# Shaping a minibinder against an alphaproteobacterial DNA-binding protein

The target was a DNA-binding protein from Alphaproteobacteria. Its binding site was a largely helical surface mixing basic side chains with serines and hydrophobic groups.

Target sequence: MTRSEKAKQVRARLRAAGVQIKEVALELGVESSLVYGVLSGRLKGARGDSRRVAVRLGLVEERPLAERMSEALGRA

Starting binder, 87 residues: SEEELKKAQREIVEAIKNKDYKKLHKLLDDAEKLIKKEERKILEDIRETVEDAEEKFEKGEDDEEGIELAAEMAFDKLDEVIERAKQ

Computed backbone of the complex, before any changes:
């Protein structure tokens, strides 16, 4: 499933559940425009606040920091 | 005024839903006259949302969920301005 297809499903699910952009933004402590950017696909959610949003919405797979460091840096 | 801002809010949301971007840009220009300069960020957020939606429309990539998302964003941002005007 592509990122674009995941985002479309997430948008539809949020609408069906009655979850508003401003509620997501409030929960995560970010601006609503950042949430919109992640949902629209303009922001990929690679790092920082956009990543927190992307992970919370299920657009990016959540993995522990230790695992991500191991993959990026190898075993130390 | 509060009533003018509420009218602008309704008209902007309607224009987004109808994909009438020409009218939408005119409505945003008119709304700028109603919004204090210290609230310029709110207008900038709306303009970014509209530009994103318009770009998708021009590419044939827009869909109902994306249009509704943009309308929700514009509504909420203008509602912030309206609530401040009541104070």
């Amino acid at each position: 499933m592509t990122r674009s297809e995941k985002a479309k499903q997430v948008r539809a699910r949020l609408r069906a559940a009655g979850v508003q952009i401003k509620e997501v933004a409030l929960e995560l402590g970010v601006e609503s425009s950042l949430v919109y950017g992640v949902l629209s696909g303009r922001l990929k959610g690679a790092r920082g606040d956009s990543r927190r949003v992307a992970v919370r919405l299920g657009l990016v797979e959540e993995r522990p920091l230790a695992e991500r460091m191991s993959e990026a840096l190898g075993r130390a | 005024s509060e009533e003018e801002l509420k009218k602008a809010q309704r008209e902007i949301v309607e224009a987004i839903k109808n994909k009438d971007y020409k009218k939408l840009h005119k409505l945003l220009d008119d709304a700028e006259k109603l919004i204090k300069k210290e609230e310029r960020k709110i207008l900038e957020d709306i303009r970014e949302t509209v530009e994103d939606a318009e770009e998708k429309f021009e590419k044939g990539e827009d869909d109902e969920e994306g249009i509704e998302l943009a309308a929700e964003m514009a509504f909420d941002k203008l509602d912030e301005v309206i609530e401040r005007a009541k104070q």

All structures and binding effects described here were computed rather than measured. Each mutant was made from the current lead, meaning the best binder so far. Residues belong to the binder unless labelled as the target's.

## The helix 4 face and neighbouring helix 3

In E65Q/E68D/L69N/A70V, the original Glu65 had rested against target Arg11, Glu68 had paired with target Arg15, and Leu69 had touched target Arg11, Tyr36 and Leu39. Predicted affinity fell as a result. No reliable pose emerged, though making Leu69 polar may have cost hydrophobic packing.

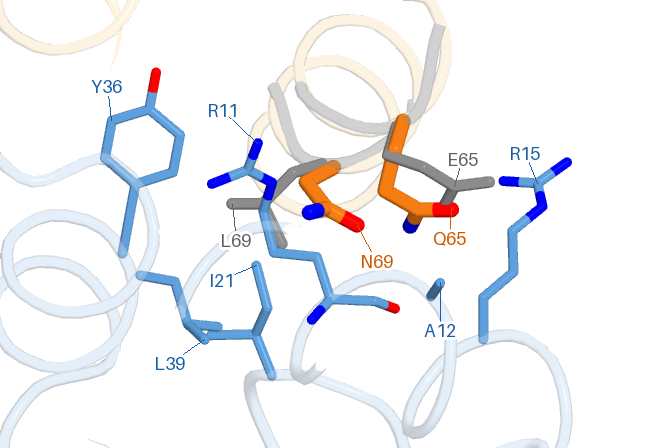
L69N and E65Q on the earlier pose near target Arg11, Tyr36 and Leu39, with old side chains gray, new ones orange and target residues blue. In every panel, a dashed line is a polar contact in that particular model; the description keeps to bonds found in a majority of the models.

E65D/E72G/K77R changed Glu65 along with Glu72, which lay against target Ile21, and Lys77, which grazed target Glu31 and Ser32. For modelled binding, it was a step backward. The pose was uncertain, but glycine could have loosened helix 4.

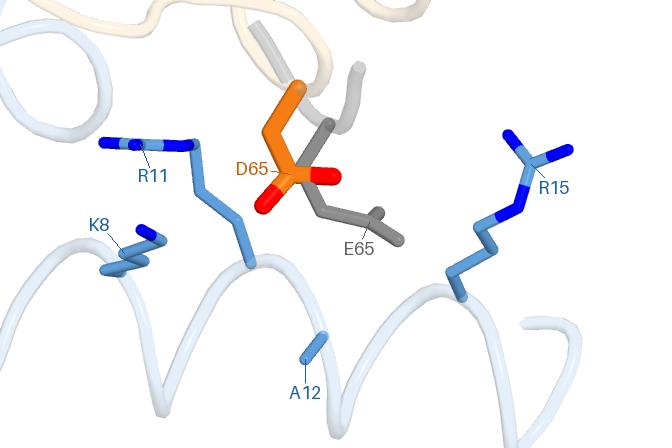
E65D on the earlier pose near target Arg11 and Arg15.

E68M/E72D/D76P/K77Q replaced residues facing target Arg15, Ile21, Lys22 and Glu31, respectively. This mutant was predicted to bind less tightly than the current lead. It could not be placed reliably, and the helix-breaking proline was one suspect.

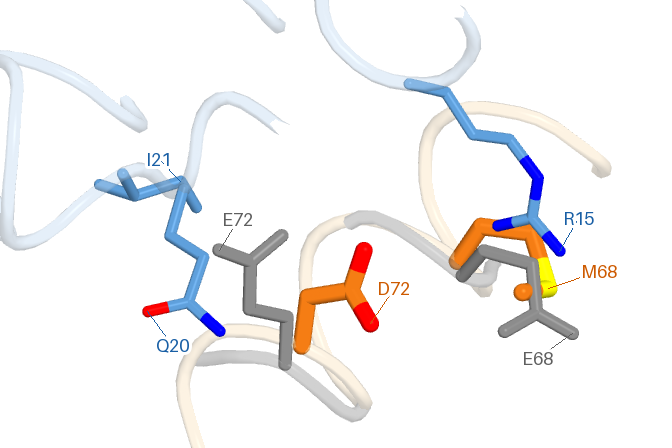
E72D and E68M on the earlier pose near target Arg15 and Ile21.

In T49L/K56L/A70L, only Lys56 had held a steady contact, a hydrogen bond to the backbone of target Ser40. The computed verdict was destabilizing for binding. Without a dependable pose, the cause remained open.

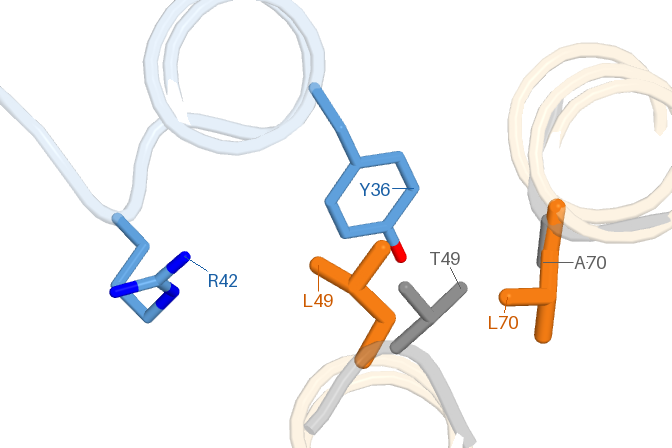
T49L and A70L on the earlier pose near target Tyr36 and Arg42.

D52E/E68I/E72W/D76N altered the partners of target Arg15 and Ile21, plus Asp52, which brushed target Ser40 and Arg42, and Asp76, which brushed target Lys22. It was likely a setback for binding. The geometry was unresolved, but shedding negative charge may have reduced attraction to this basic site.

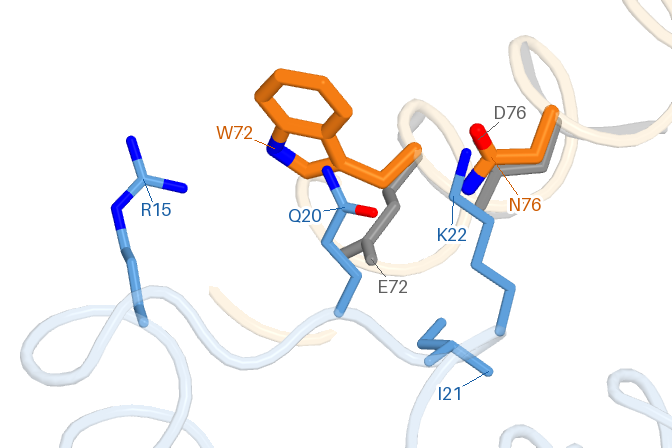
E72W and D76N on the earlier pose near target Ile21 and Lys22.

K56G removed only the side chain bonded to target Ser40. Predicted affinity was essentially neither gained nor lost, and the starting design remained the current lead. Gly56 made no lasting contact, while Asp45 gained a hydrogen bond to target Ser33, perhaps in compensation.

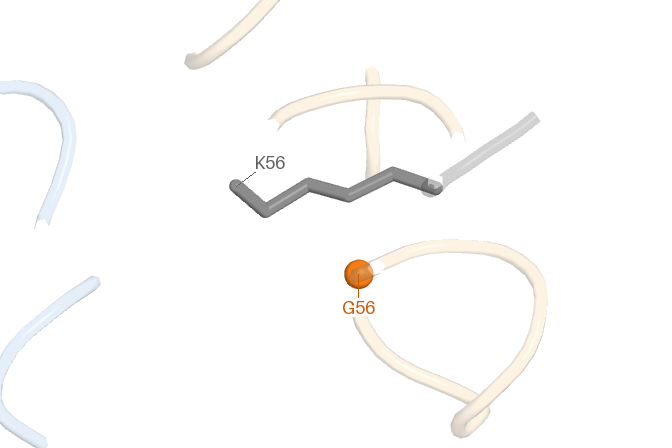
K56G, with the old binder laid onto the new pose and no target residue close enough to draw.

D63E/E72R/M73E/K77L changed an unengaged loop aspartate and the residues beside target Ile21, Ser33 and Glu31. In predicted binding, it was a step back from the current lead. No trustworthy pose resulted, although a charge replacing Met73 may have suited its packing site poorly.

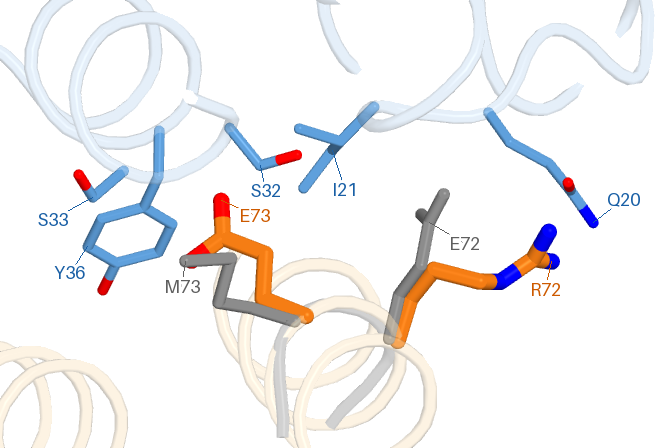
E72R and M73E on the earlier pose near target Ile21 and Ser33.

In D29E/A53E/K56R/M73F, Asp29 and Ala53 had lacked steady contacts, Lys56 had bonded to target Ser40, and Met73 had touched target Ser33. The mutant was predicted to bind far more tightly and became the current lead. Glu53 packed against and hydrogen-bonded to target Tyr36, Phe73 covered target Ser32 and Ser33, and Asp52 gained a hydrogen bond to target Ser40. Glu29 stayed out of contact.

Glutamate's reach and phenylalanine's broad ring plausibly improved the fit, though no substitution was isolated. The gain came even though Arg56 sat near the like-charged target Arg11 and Leu69 left target Tyr36 and Leu39.

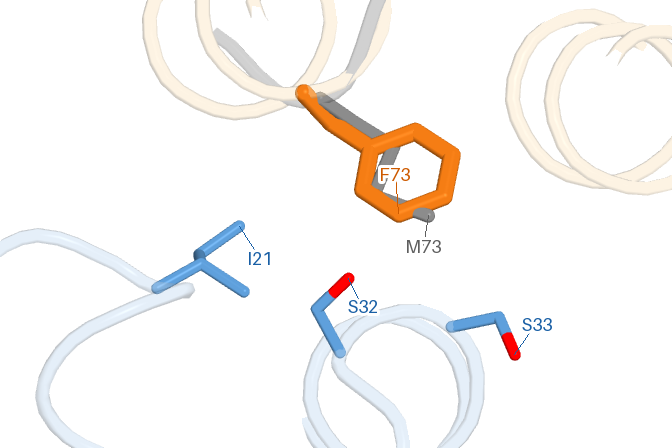
M73F beside target Ile21, Ser32 and Ser33.

## The connecting loop and its flanks

D45Y/R56M/D63E/E65K replaced Asp45 on target Ser33, Arg56 near target Arg11, and Asp63, now salt-bridged to that arginine. It also replaced Glu65, which lay along target Arg11, Ala12 and Arg15. The change was computed to be strongly destabilizing for binding. No pose was convincing, but a lysine between target arginines would probably be repelled.

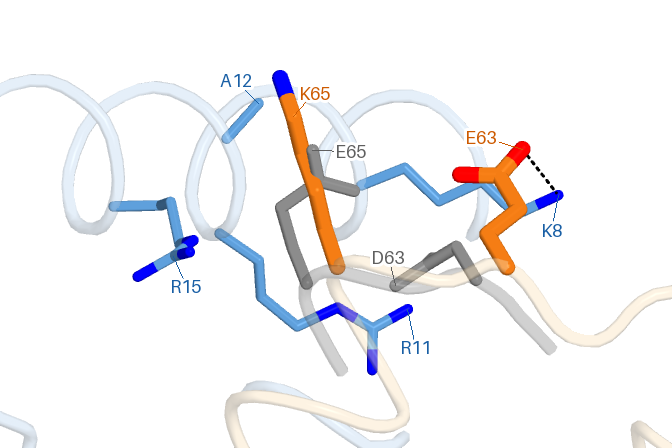
E65K and D63E near target Lys8, Arg11 and Arg15.

T49D/R56H/E65I/E72T again changed Arg56 and Glu65, along with Thr49 on target Tyr36 and Glu72, hydrogen-bonded to the backbone of target Ile21. It was predicted to be a major setback. Its placement was unclear, though losing the glutamates may have sacrificed both charge attraction and the backbone bond.

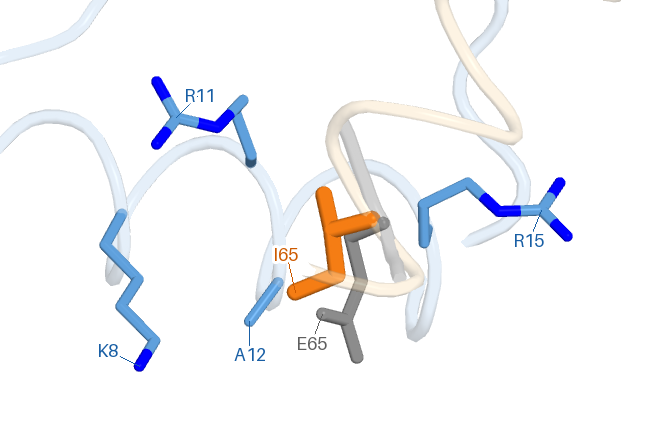
E65I on the earlier pose near target Arg11, Ala12 and Arg15.

D45E/E53P/D63V replaced the partners of target Ser33, of target Tyr36, and of target Lys8 and Arg11. Much predicted affinity was lost as a result. The binder shifted, none of the new residues kept a steady contact, and Glu48 lost its salt bridge to target Arg42. Proline may have distorted helix 3, while valine could not pair with an arginine.

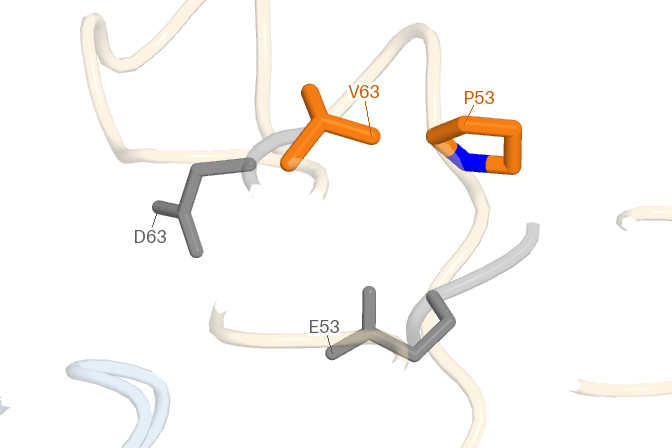
D63V and E53P, with the old binder laid onto the new pose and no target residue close enough to draw.

## Helix 3 opposite target Ser33 and Tyr36

D45E alone lengthened the side chain resting on target Ser33. For computed binding, this was a step backward. Glu45 kept that contact but approached target Glu31, and Glu68 lost its salt bridge to target Arg15. Either the like-charge approach or the lost pairing could have been responsible.

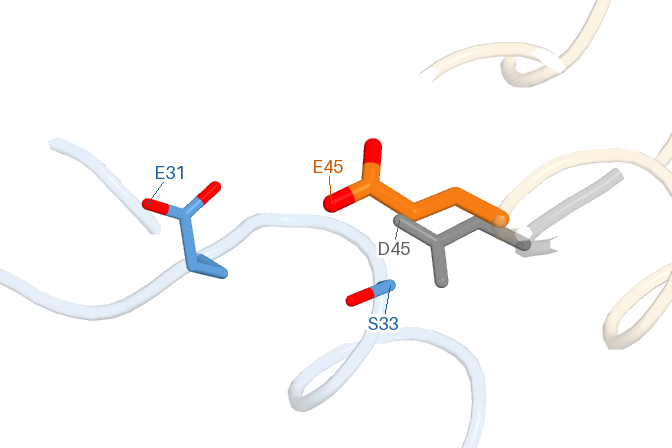
D45E beside target Glu31 and Ser33.

E48K/T49V/E53D changed Glu48, paired with target Arg42, and Thr49 and Glu53, both on target Tyr36. This mutant was expected to bind far less tightly than the current lead. Val49 still touched the tyrosine, but Lys48 and Asp53 were disengaged. Charge reversal presumably broke the pairing, and aspartate was probably too short to reach the ring.

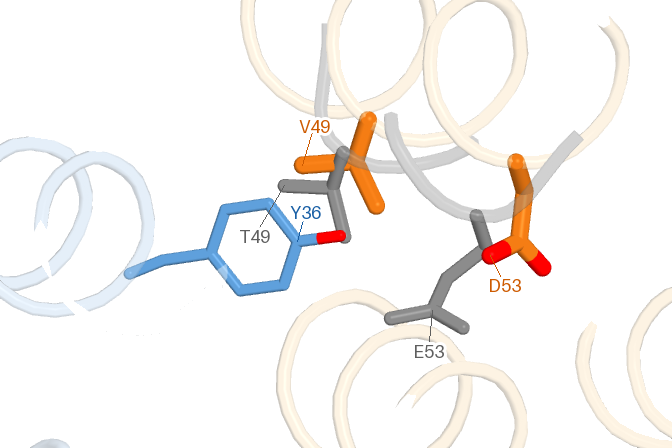
T49V and E53D beside target Tyr36.

T49A trimmed the threonine lying against target Tyr36. The prediction classed it as destabilizing for binding. Ala49 kept the contact and Phe73 also reached the tyrosine, but Asp52 let go of target Tyr36 and Ser40, which may have outweighed the new packing.

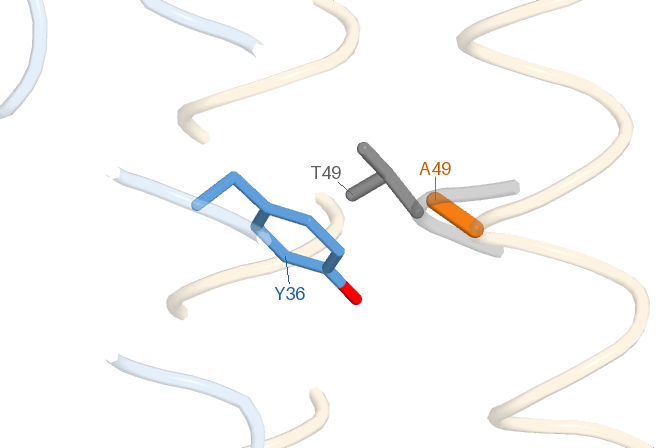
T49A beside target Tyr36.

## Around target Arg15 and Tyr36

D45E/F57K/E65D changed Asp45 on target Ser33, the unengaged Phe57, and Glu65 along target Arg11, Ala12 and Arg15. It was a predicted improvement and became the current lead. Asp65 kept the packing and added a salt bridge to target Arg15 as Glu68 lost its own. Glu45 again neared target Glu31, and Lys57 made no stable contact.

Since D45E alone had fared worse, the benefit probably came from E65D, F57K or both. The new salt bridge pointed toward Asp65, although E65D had earlier appeared in a losing mutant with different companions.

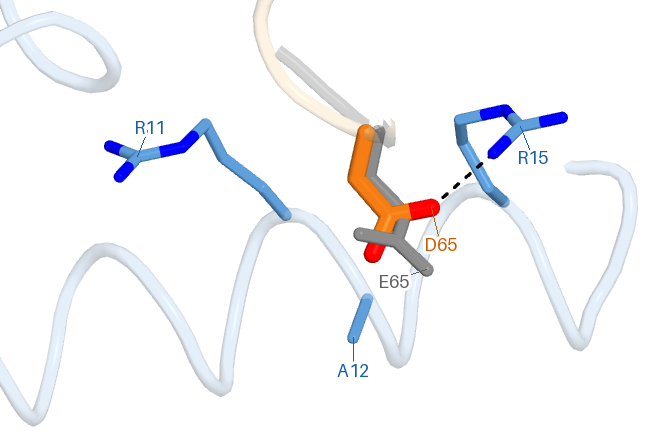
E65D beside target Arg11, Ala12 and Arg15.

E32K/R56K/L69D replaced the binder's noncontacting Glu32, Arg56 near target Arg11, and Leu69, nestled against target Arg11, Arg15 and Ile21. Modelled affinity dropped sharply as a result, and no credible pose was found. Leucine probably suited the target's isoleucine and the hydrocarbon stems of its arginines, where aspartate would be costly to bury despite the nearby positive charge.

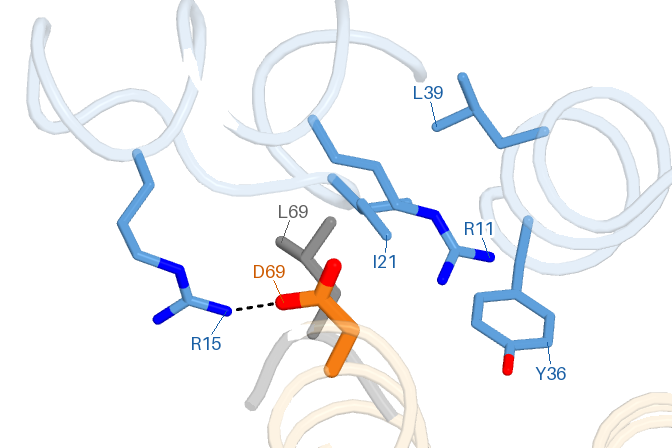
L69D on the earlier pose near target Arg11, Arg15 and Ile21.

T49A again shortened the threonine on target Tyr36, now in a binder carrying D45E/F57K/E65D. In predicted binding it improved on the current lead, and it was kept. Ala49 and Phe73 both touched the tyrosine, and this time Asp52 held its contacts. That difference may explain why the same substitution had opposite effects in the two backgrounds.

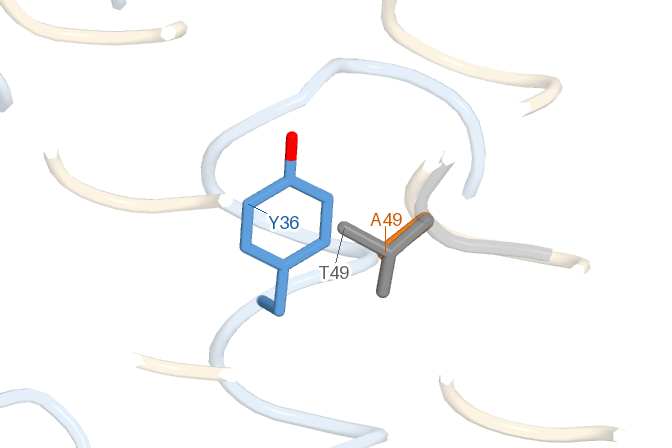
T49A next to target Tyr36.

## The interface as a whole

This last mutant was the best overall and was predicted to bind far better than the start. It carried D29E/D45E/T49A/A53E/K56R/F57K/E65D/M73F.

Final binder: SEEELKKAQREIVEAIKNKDYKKLHKLLEDAEKLIKKEERKILEEIREAVEDEEERKEKGEDDEDGIELAAEFAFDKLDEVIERAKQ

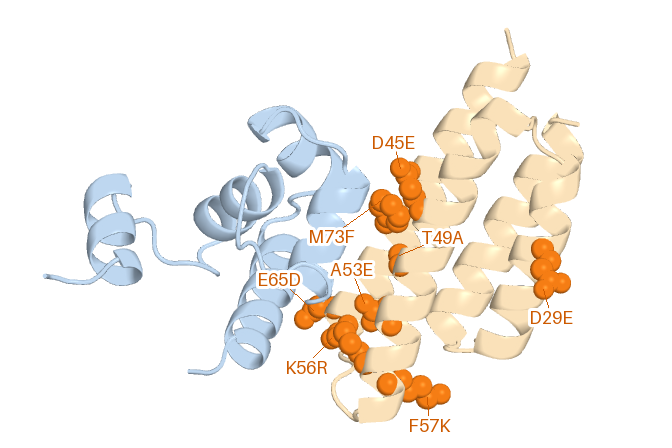
The final complex, with the target pale blue, the binder pale orange and side chains that differ from the start as orange spheres.

The predictions favored acidic side chains opposite the target's basic ones: Glu48 and Asp52 at target Arg42, Asp63 at target Arg11, Asp65 at target Arg15, and Asp76 at target Lys22. They also favored glutamate's reach at positions 53 and 72, for hydrogen bonds to target Tyr36 and the backbone of target Ile21. Nonpolar packing came from Leu69 against target Ile21 and the nearby arginines, and from Phe73, Ala70 and Ala49 around target Tyr36. Alanine at 49 helped only in the background where Asp52 stayed engaged.

The choices to avoid, mostly inferred from combined substitutions, were positive charge at 48, 65 or 72, polar residues at 69 or 73, a shorter side chain at 53, loss of the acid at 63, and proline within either contacting helix.